# Substitutions in a minibinder against Ottowia ribonuclease VapC

Target, ribonuclease VapC from Ottowia: MTSWPVYIDTSLWCAYCFNEPEQPAAVAWLAQAELDKAATSIWTRTEFASAVGVKLRAKAQGKPPVDTAAGERQFASALDMTPELTVIQDDFLYAARLCVDHQIAGLRAGDALHLAVALRHGCKALASLDKVMNTCAQALGLKLVNLN

Starting binder: MRRRTVEVRHEGKTYRLRLPRSAPPEVDPDEVEILAMGKLPGSDTYSVVFEYEGIMFLGQAIRIN

A model of the two together, with the target as the first chain:
Amino acid sequence: MTSWPVYIDTSLWCAYCFNEPEQPAAVAWLAQAELDKAATSIWTRTEFASAVGVKLRAKAQGKPPVDTAAGERQFASALDMTPELTVIQDDFLYAARLCVDHQIAGLRAGDALHLAVALRHGCKALASLDKVMNTCAQALGLKLVNLN
Amino acid sequence: MRRRTVEVRHEGKTYRLRLPRSAPPEVDPDEVEILAMGKLPGSDTYSVVFEYEGIMFLGQAIRIN
């Protein structure tokens, strides 16, 4: 299969699924993406579920409501179209090393796991809205997508 | 198994839109709103973001007219 594999992280999916300021950029990029050659991972499902929890707690505290049911349906639909890459023990071990090697930039554990998975599977680019993750990805040789 | 398709008019053109499995069992093509689309390089296929009943979906389409 001829492709330019791109890995899509949780931040882009959250922007697509919730009515956040970055949603128009996520929608525009997804409408130009070759989704059957893009990738995400099962780690994204865990992080998305965590993001839903944040929205639910904010609603319970009286903050402006977010339609989490619509967001969950949009995410499920997106995963129908987007390959999920496998995650193995070695990805966690490499992610730990990435956290150490990129500690100055502030690379967090969940972001490091995404990068480890993307690199092991030979992804060429990262689609992410996270500035620290993008900085680290570029240093590791991944191309960054234009989300403007 | 092949994904379901519907024919949708958008900006004076007709597209055959491939639906995700999570789309409702029956989709009224007149209620589909294409929000964004882009032609994939070197292909006759479009990537599409569309809305149906207040929910956004990702899909692919080809122009048929």

All structures and binding effects below were predicted by computation, and none was measured in an experiment.

Step 1. L40F changed a binder loop leucine that rested against E34, in a loop of the target. The substitution was predicted to be damaging, and the starting design remained the current lead. The phenylalanine kept the contact with E34 and also reached the target's M1 and T2. These extra contacts did not explain the loss, though a rigid ring may have fitted this spot less well than leucine.

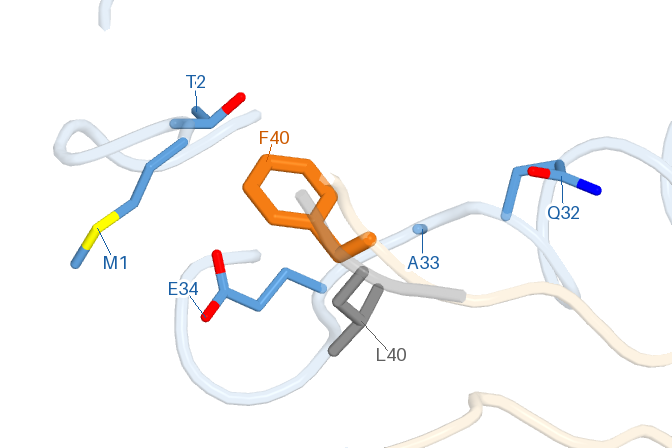
L40F near target residues M1, T2, Q32, A33 and E34, with the old side chain in gray, the new one in orange and the target's residues in blue. Throughout, dashed lines are the polar contacts of just the one model drawn; the discussion ignores those that don't recur across predictions.

Step 2. S22N/L40M altered two binder loops. S22 had touched and hydrogen-bonded to the target's S77, with a backbone bond to D80, while L40 lay against E34. Together the substitutions were predicted to be damaging. N22 traded the serine's bonds for one to the target's R73 backbone and touched A76 and S77. M40 met A33 and E34, and binder R21 gained a salt bridge to D80. The cost could not be assigned to either substitution.

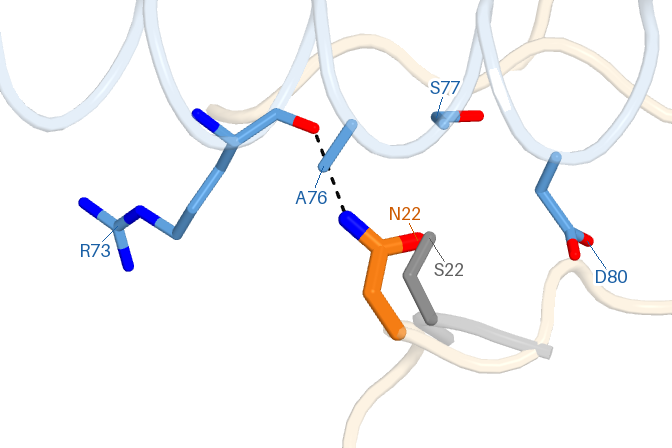
S22N beside target residues R73, A76, S77 and D80.

Step 3. In R3K/L58F, the binder's loop residue R3 had bonded to the target's D80 backbone, and L58, on its fifth strand, had nestled among target W13, Y16, L30, L35 and A78. The prediction was severely damaging, with no reliable bound arrangement. A ring may have been too bulky for that hydrophobic pocket, although R3K was not separately excluded as a cause.

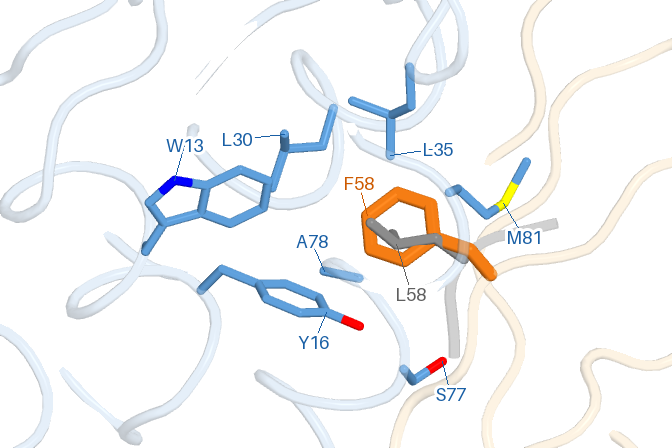
L58F among target residues W13, Y16, L30, L35, S77, A78 and M81.

Step 4. M37W/L40R replaced a methionine on the binder's third strand that only grazed target A31, along with the leucine against E34. This pair was predicted to be damaging. W37 made a backbone hydrogen bond to the target's Q32, R40 left E34 for a salt bridge with D36, and binder R21 came against D80. The new polar links apparently did not make up for the lost leucine contact or the added bulk.

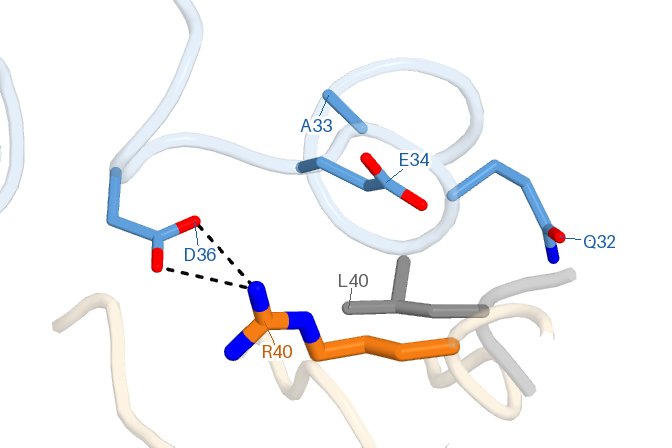
L40R with target residues Q32, A33, E34 and D36.

Step 5. R3V removed the binder arginine that bonded to the target's D80 backbone. It was predicted to be tolerated, with essentially no change, and was not carried forward. V3 made no lasting contact with the target, so the arginine's bond seemed dispensable. That made L58F the likelier cause of the loss in step 3.

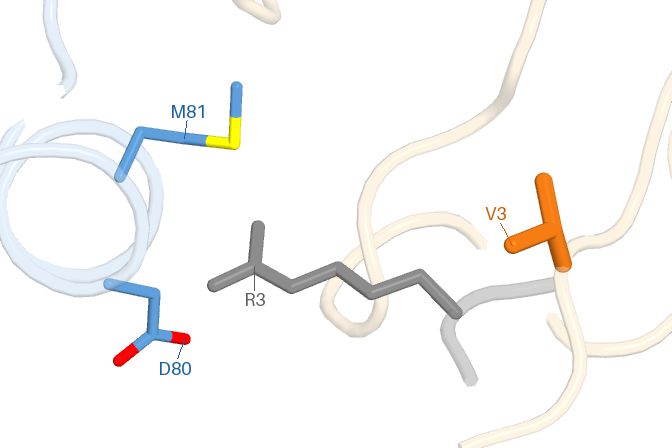
R3V near target residues D80 and M81.

Step 6. S47V/V48F changed neighbors on the binder's fourth strand. S47 had touched target A31 and hydrogen-bonded to the A33 backbone, whereas V48 only brushed A31. The result was predicted to be damaging. V47 still touched A31 but had no hydroxyl for the bond, and F48 found no steady partner. The missing bond was a plausible cause, though the phenylalanine may also have contributed.

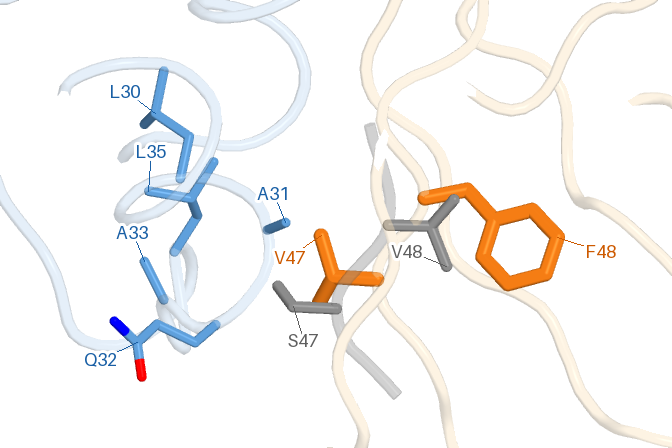
S47V/V48F beside target residues L30, A31, Q32, A33 and L35.

Step 7. R3P/L40K replaced the binder residues that met the target's D80 backbone and E34, respectively. A damaging effect was predicted. P3 had no persistent target contact, and K40 lay against E34 without forming a salt bridge. Since position 3 had accepted valine, suspicion fell on the lysine, but proline could have disturbed the backbone in its own way.

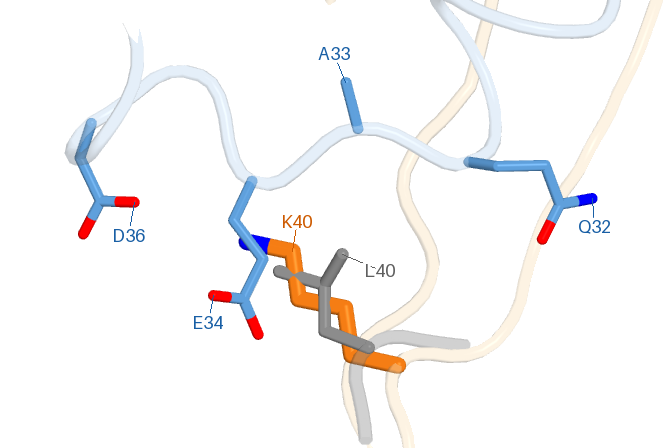
L40K near target residues Q32, A33, E34 and D36.

Step 8. M37L/L58N changed the binder methionine at the fringe of target A31 and the leucine in the hydrophobic pocket. The combination was predicted to be severely damaging, and the binder could not be placed with confidence. Burying a polar amide among the target's Y16, L30 and L35 was the likelier problem, although M37L was not tested alone.

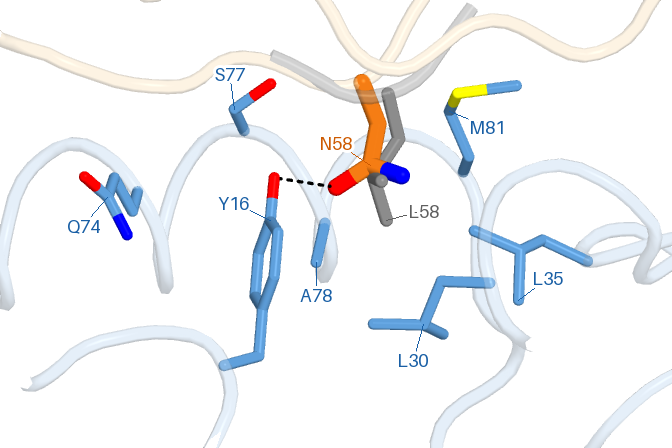
L58N among target residues Y16, L30, L35, Q74, S77, A78 and M81.

Step 9. Q60T shortened a residue on the binder's fifth strand that had leaned on the target's M81. This substitution was predicted to be advantageous, and the variant became the current lead. T60 had no steady target contact, and binder L58 lost its contact with L30, so the contacts did not explain the gain. Threonine's preference for β-strands may have helped steady this part of the binder.

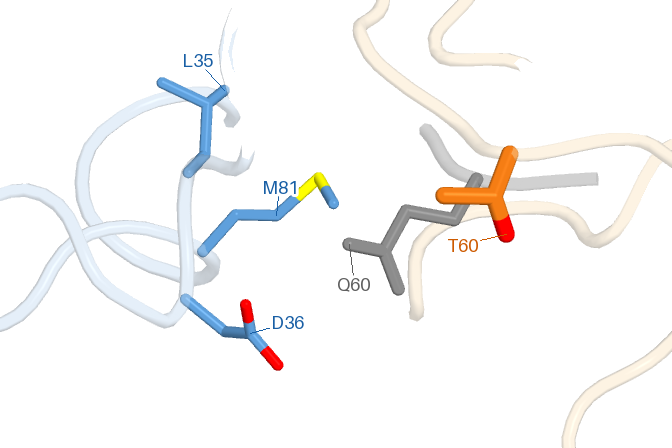
Q60T near target residues L35, D36 and M81.

Step 10. G38A/T60K was made on the new lead. Binder G38, on the third strand, had shared a backbone-to-backbone hydrogen bond with target A31, while T60 had no regular partner. The pair was predicted to be damaging. A38 touched the target's Q32 but lost the backbone bond, K60 formed a salt bridge with D36, and binder S47 bonded to the A31 backbone. The added methyl may have prevented the close approach glycine allowed, or giving up threonine may have undone the previous gain.

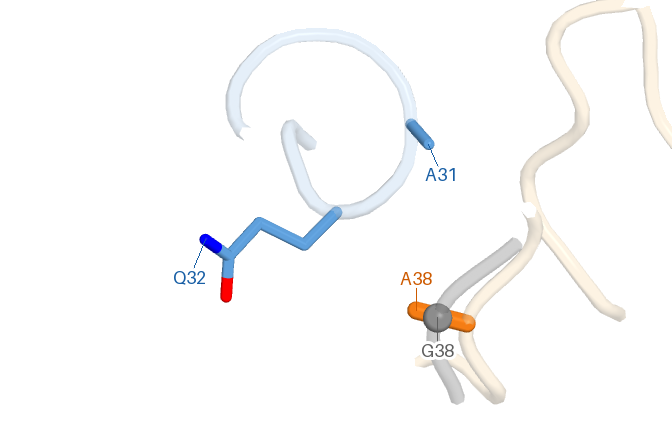
G38A beside target residues A31 and Q32.

Step 11. L40F/S47R replaced the binder leucine against target E34 and the serine that, in the current lead, touched A31 and bonded to the backbones of L30 and A33. The predicted effect was severely damaging. F40 stayed against E34, and R47 touched A31 and L35 but made neither bond. Binder L58 also lost contact with L35. L40F alone had cost less in step 1, suggesting that the long arginine added to the harm by crowding this site.

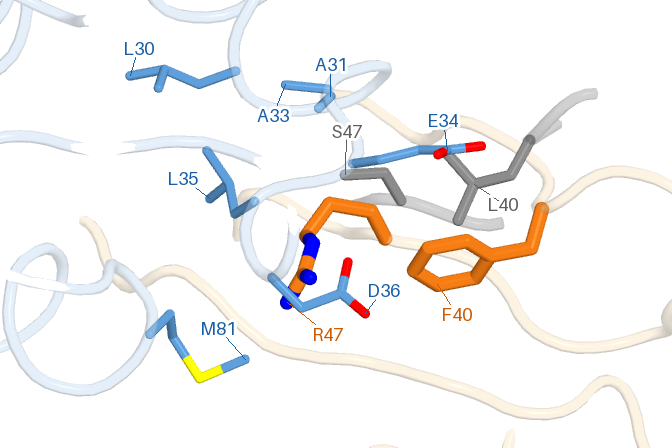
L40F/S47R with target residues L30, A31, A33, E34, L35, D36 and M81.

Step 12. V49Q changed a valine on the binder's fourth strand that sat against V27, L30 and A31 of a target helix. On its own it was predicted to be severely damaging, leaving no dependable model of the complex. A longer, polar side chain probably could not match valine's compact fit on this nonpolar surface.

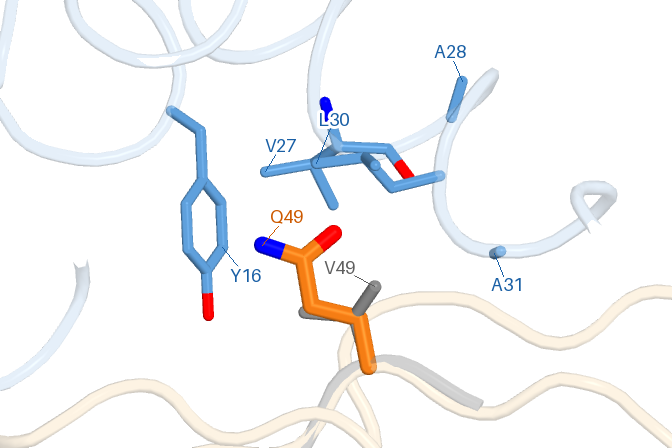
V49Q laid onto the earlier design's pose, with target residues Y16, V27, A28, L30 and A31.

Step 13. S22Q/L58D replaced the binder serine bonded to target S77 and the leucine then touching Y16, L35 and A78. This too was predicted to be severely damaging, and no trustworthy binding position emerged. Placing a carboxylate in a hydrophobic pocket would be costly, in keeping with the other variants at position 58, though S22Q may have shared the blame.

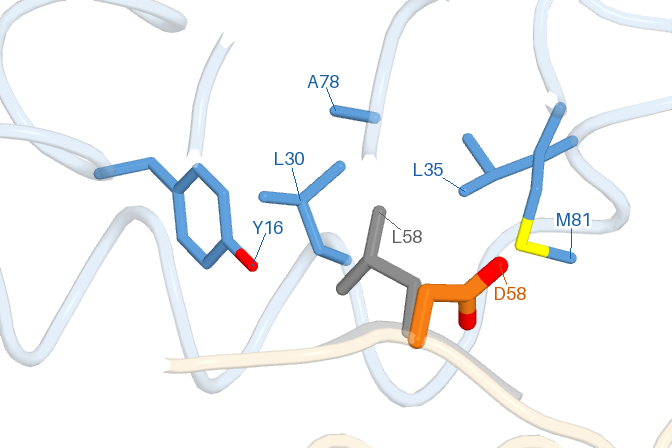
L58D laid onto the earlier design's pose, with target residues Y16, L30, L35, A78 and M81.

Step 14. R2P/S22W changed two binder loop residues: R2, which had no stable target contact, and S22, which touched and bonded to target S77. The pair was predicted to be advantageous and joined Q60T in the current lead. P2 stayed clear of the target. W22 spread over A76, S77 and D80 and bonded through its backbone to R73, while binder L58 regained L30 and reached M81. Broad coverage of the helix by the indole was the likely benefit, though this step did not separate it from the proline.

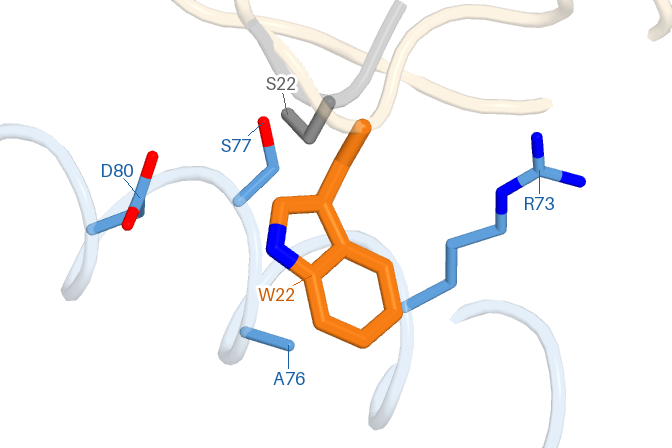
S22W against target residues R73, A76, S77 and D80.

Step 15. W22S/L40H restored serine in place of the binder tryptophan covering target A76, S77 and D80, and replaced the leucine against E34. The combination was predicted to be severely damaging. S22 touched A76 and bonded to D80 and the S77 backbone, while H40 remained against E34. Binder R3, P20 and R21 made new contacts with D80, but R21 lost its salt bridge there, and S47 lost its bond to L30. The added hydrogen bonds apparently could not make up for what was removed.

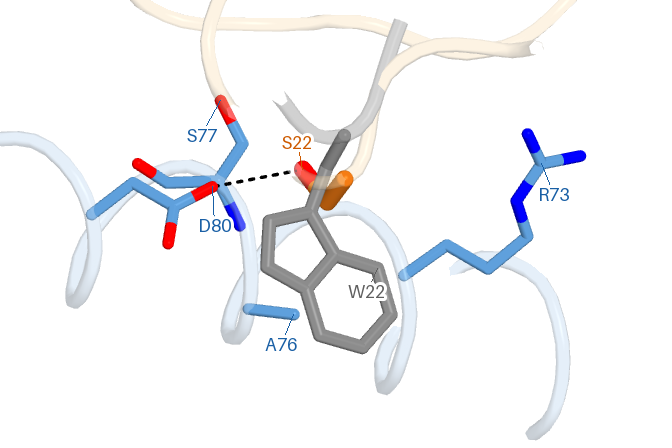
W22S with target residues R73, A76, S77 and D80.

Step 16. L40H alone replaced the binder leucine against target E34, leaving W22 in place. It was predicted to be damaging, though less so than the preceding pair. H40 touched and hydrogen-bonded to E34, but binder S47 lost its bond to L30, and L58 lost contact with M81. Histidine may have shifted the neighboring strands. The milder loss also supported a contribution from the tryptophan itself.

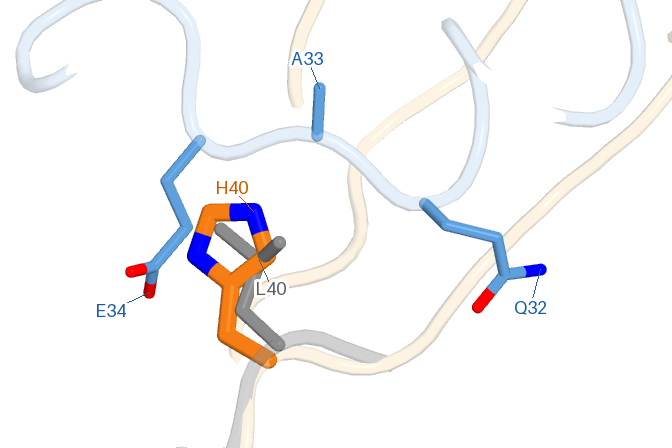
L40H beside target residues Q32, A33 and E34.

Step 17. S47Y changed the binder serine that touched target A31 and bonded to the L30 and A33 backbones. A severely damaging effect was predicted, with no convincing placement of the binder. Tyrosine kept a hydroxyl but carried it at the far end of a large ring. As with valine and arginine, the site appeared to need a short hydrogen-bond donor.

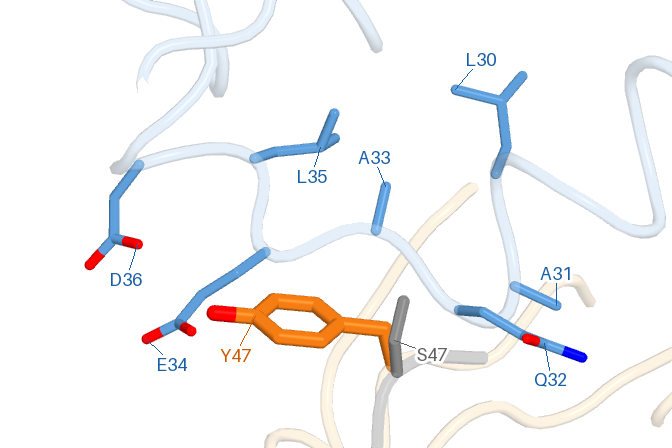
S47Y laid onto the earlier design's pose, with target residues L30, A31, Q32, A33, E34, L35 and D36.

Step 18. V49D replaced the binder valine against target V27, L30 and A31. The substitution was predicted to be severely damaging, and the bound arrangement became uncertain. Aspartate is close to valine in size, so this result and V49Q together pointed to polarity as a shared problem.

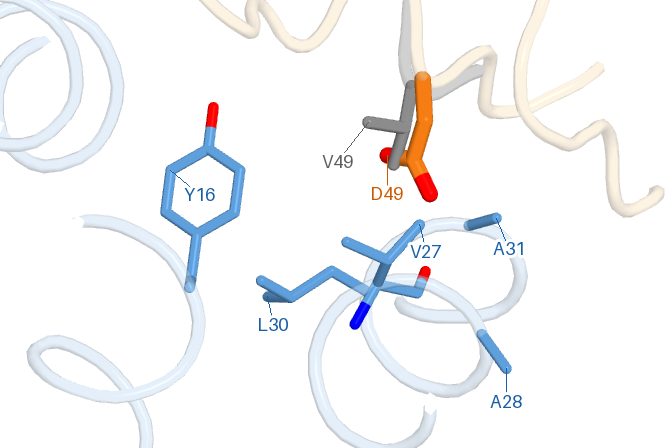
V49D laid onto the earlier design's pose, with target residues Y16, V27, A28, L30 and A31.

Step 19. G59A added a methyl group to a glycine on the binder's fifth strand that scarcely reached target M81. It was predicted to be tolerated, with no clear difference, and the current lead was kept. A59 likewise only skimmed M81, suggesting room for a methyl but little to gain from it.

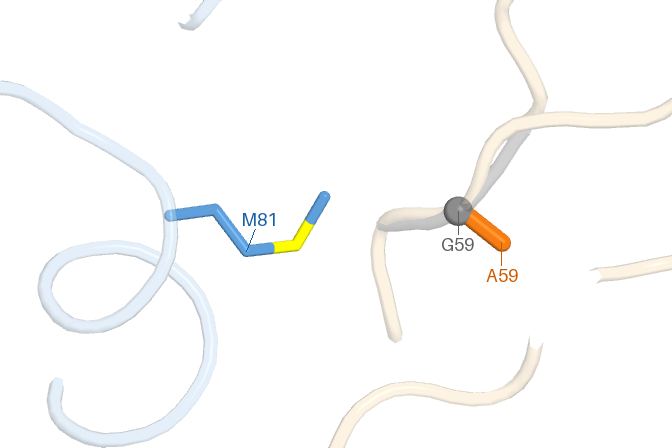
G59A near target residue M81.

The best design overall carried R2P/S22W/Q60T. It was predicted to be greatly improved over the start, with a confidently modelled interface.

Final binder: MPRRTVEVRHEGKTYRLRLPRWAPPEVDPDEVEILAMGKLPGSDTYSVVFEYEGIMFLGTAIRIN

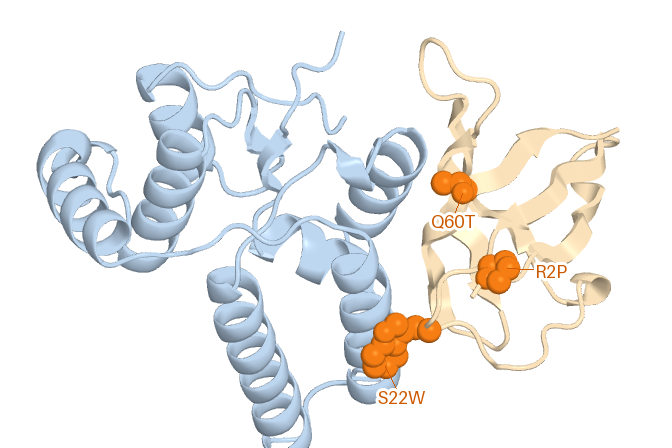
The whole final complex, with the target in pale blue, the binder in pale orange and the side chains that differ from the start as orange spheres.

The predictions favored a binder with a closely fitted aliphatic center: V49 against the target's V27, L30 and A31, and L58 among Y16, L30, L35, A78 and M81. Polar replacements at either position, or a ring at 58, accompanied the loss of a confident complex, although position 58 was never changed alone. Binder I55, M56 and F57 extended the interface, with I55 against target A70, R73 and Q74, M56 against Y16, Q23, V27 and Q74, and F57 against S77. The M56 backbone also bonded to Y16 and Q74. These positions were never varied, so their preferences remained untested.

Around the target's L30 to E34, the predictions favored a small serine at binder position 47 to bond to the backbone and leucine at 40 over the aromatic, charged or methionine alternatives. Glycine at 38 was also favored, on weaker evidence. On the target helix bearing A76, S77 and D80, they favored a broad tryptophan at binder position 22, beside a salt bridge from R21. Threonine was preferred at 60 despite making no steady contact, the role of P2 was unresolved, and positions 3 and 59 had some freedom. The changes to avoid were polarity in the hydrophobic center, bulk at position 47, and trading a close fit for extra hydrogen bonds or salt bridges at the rim.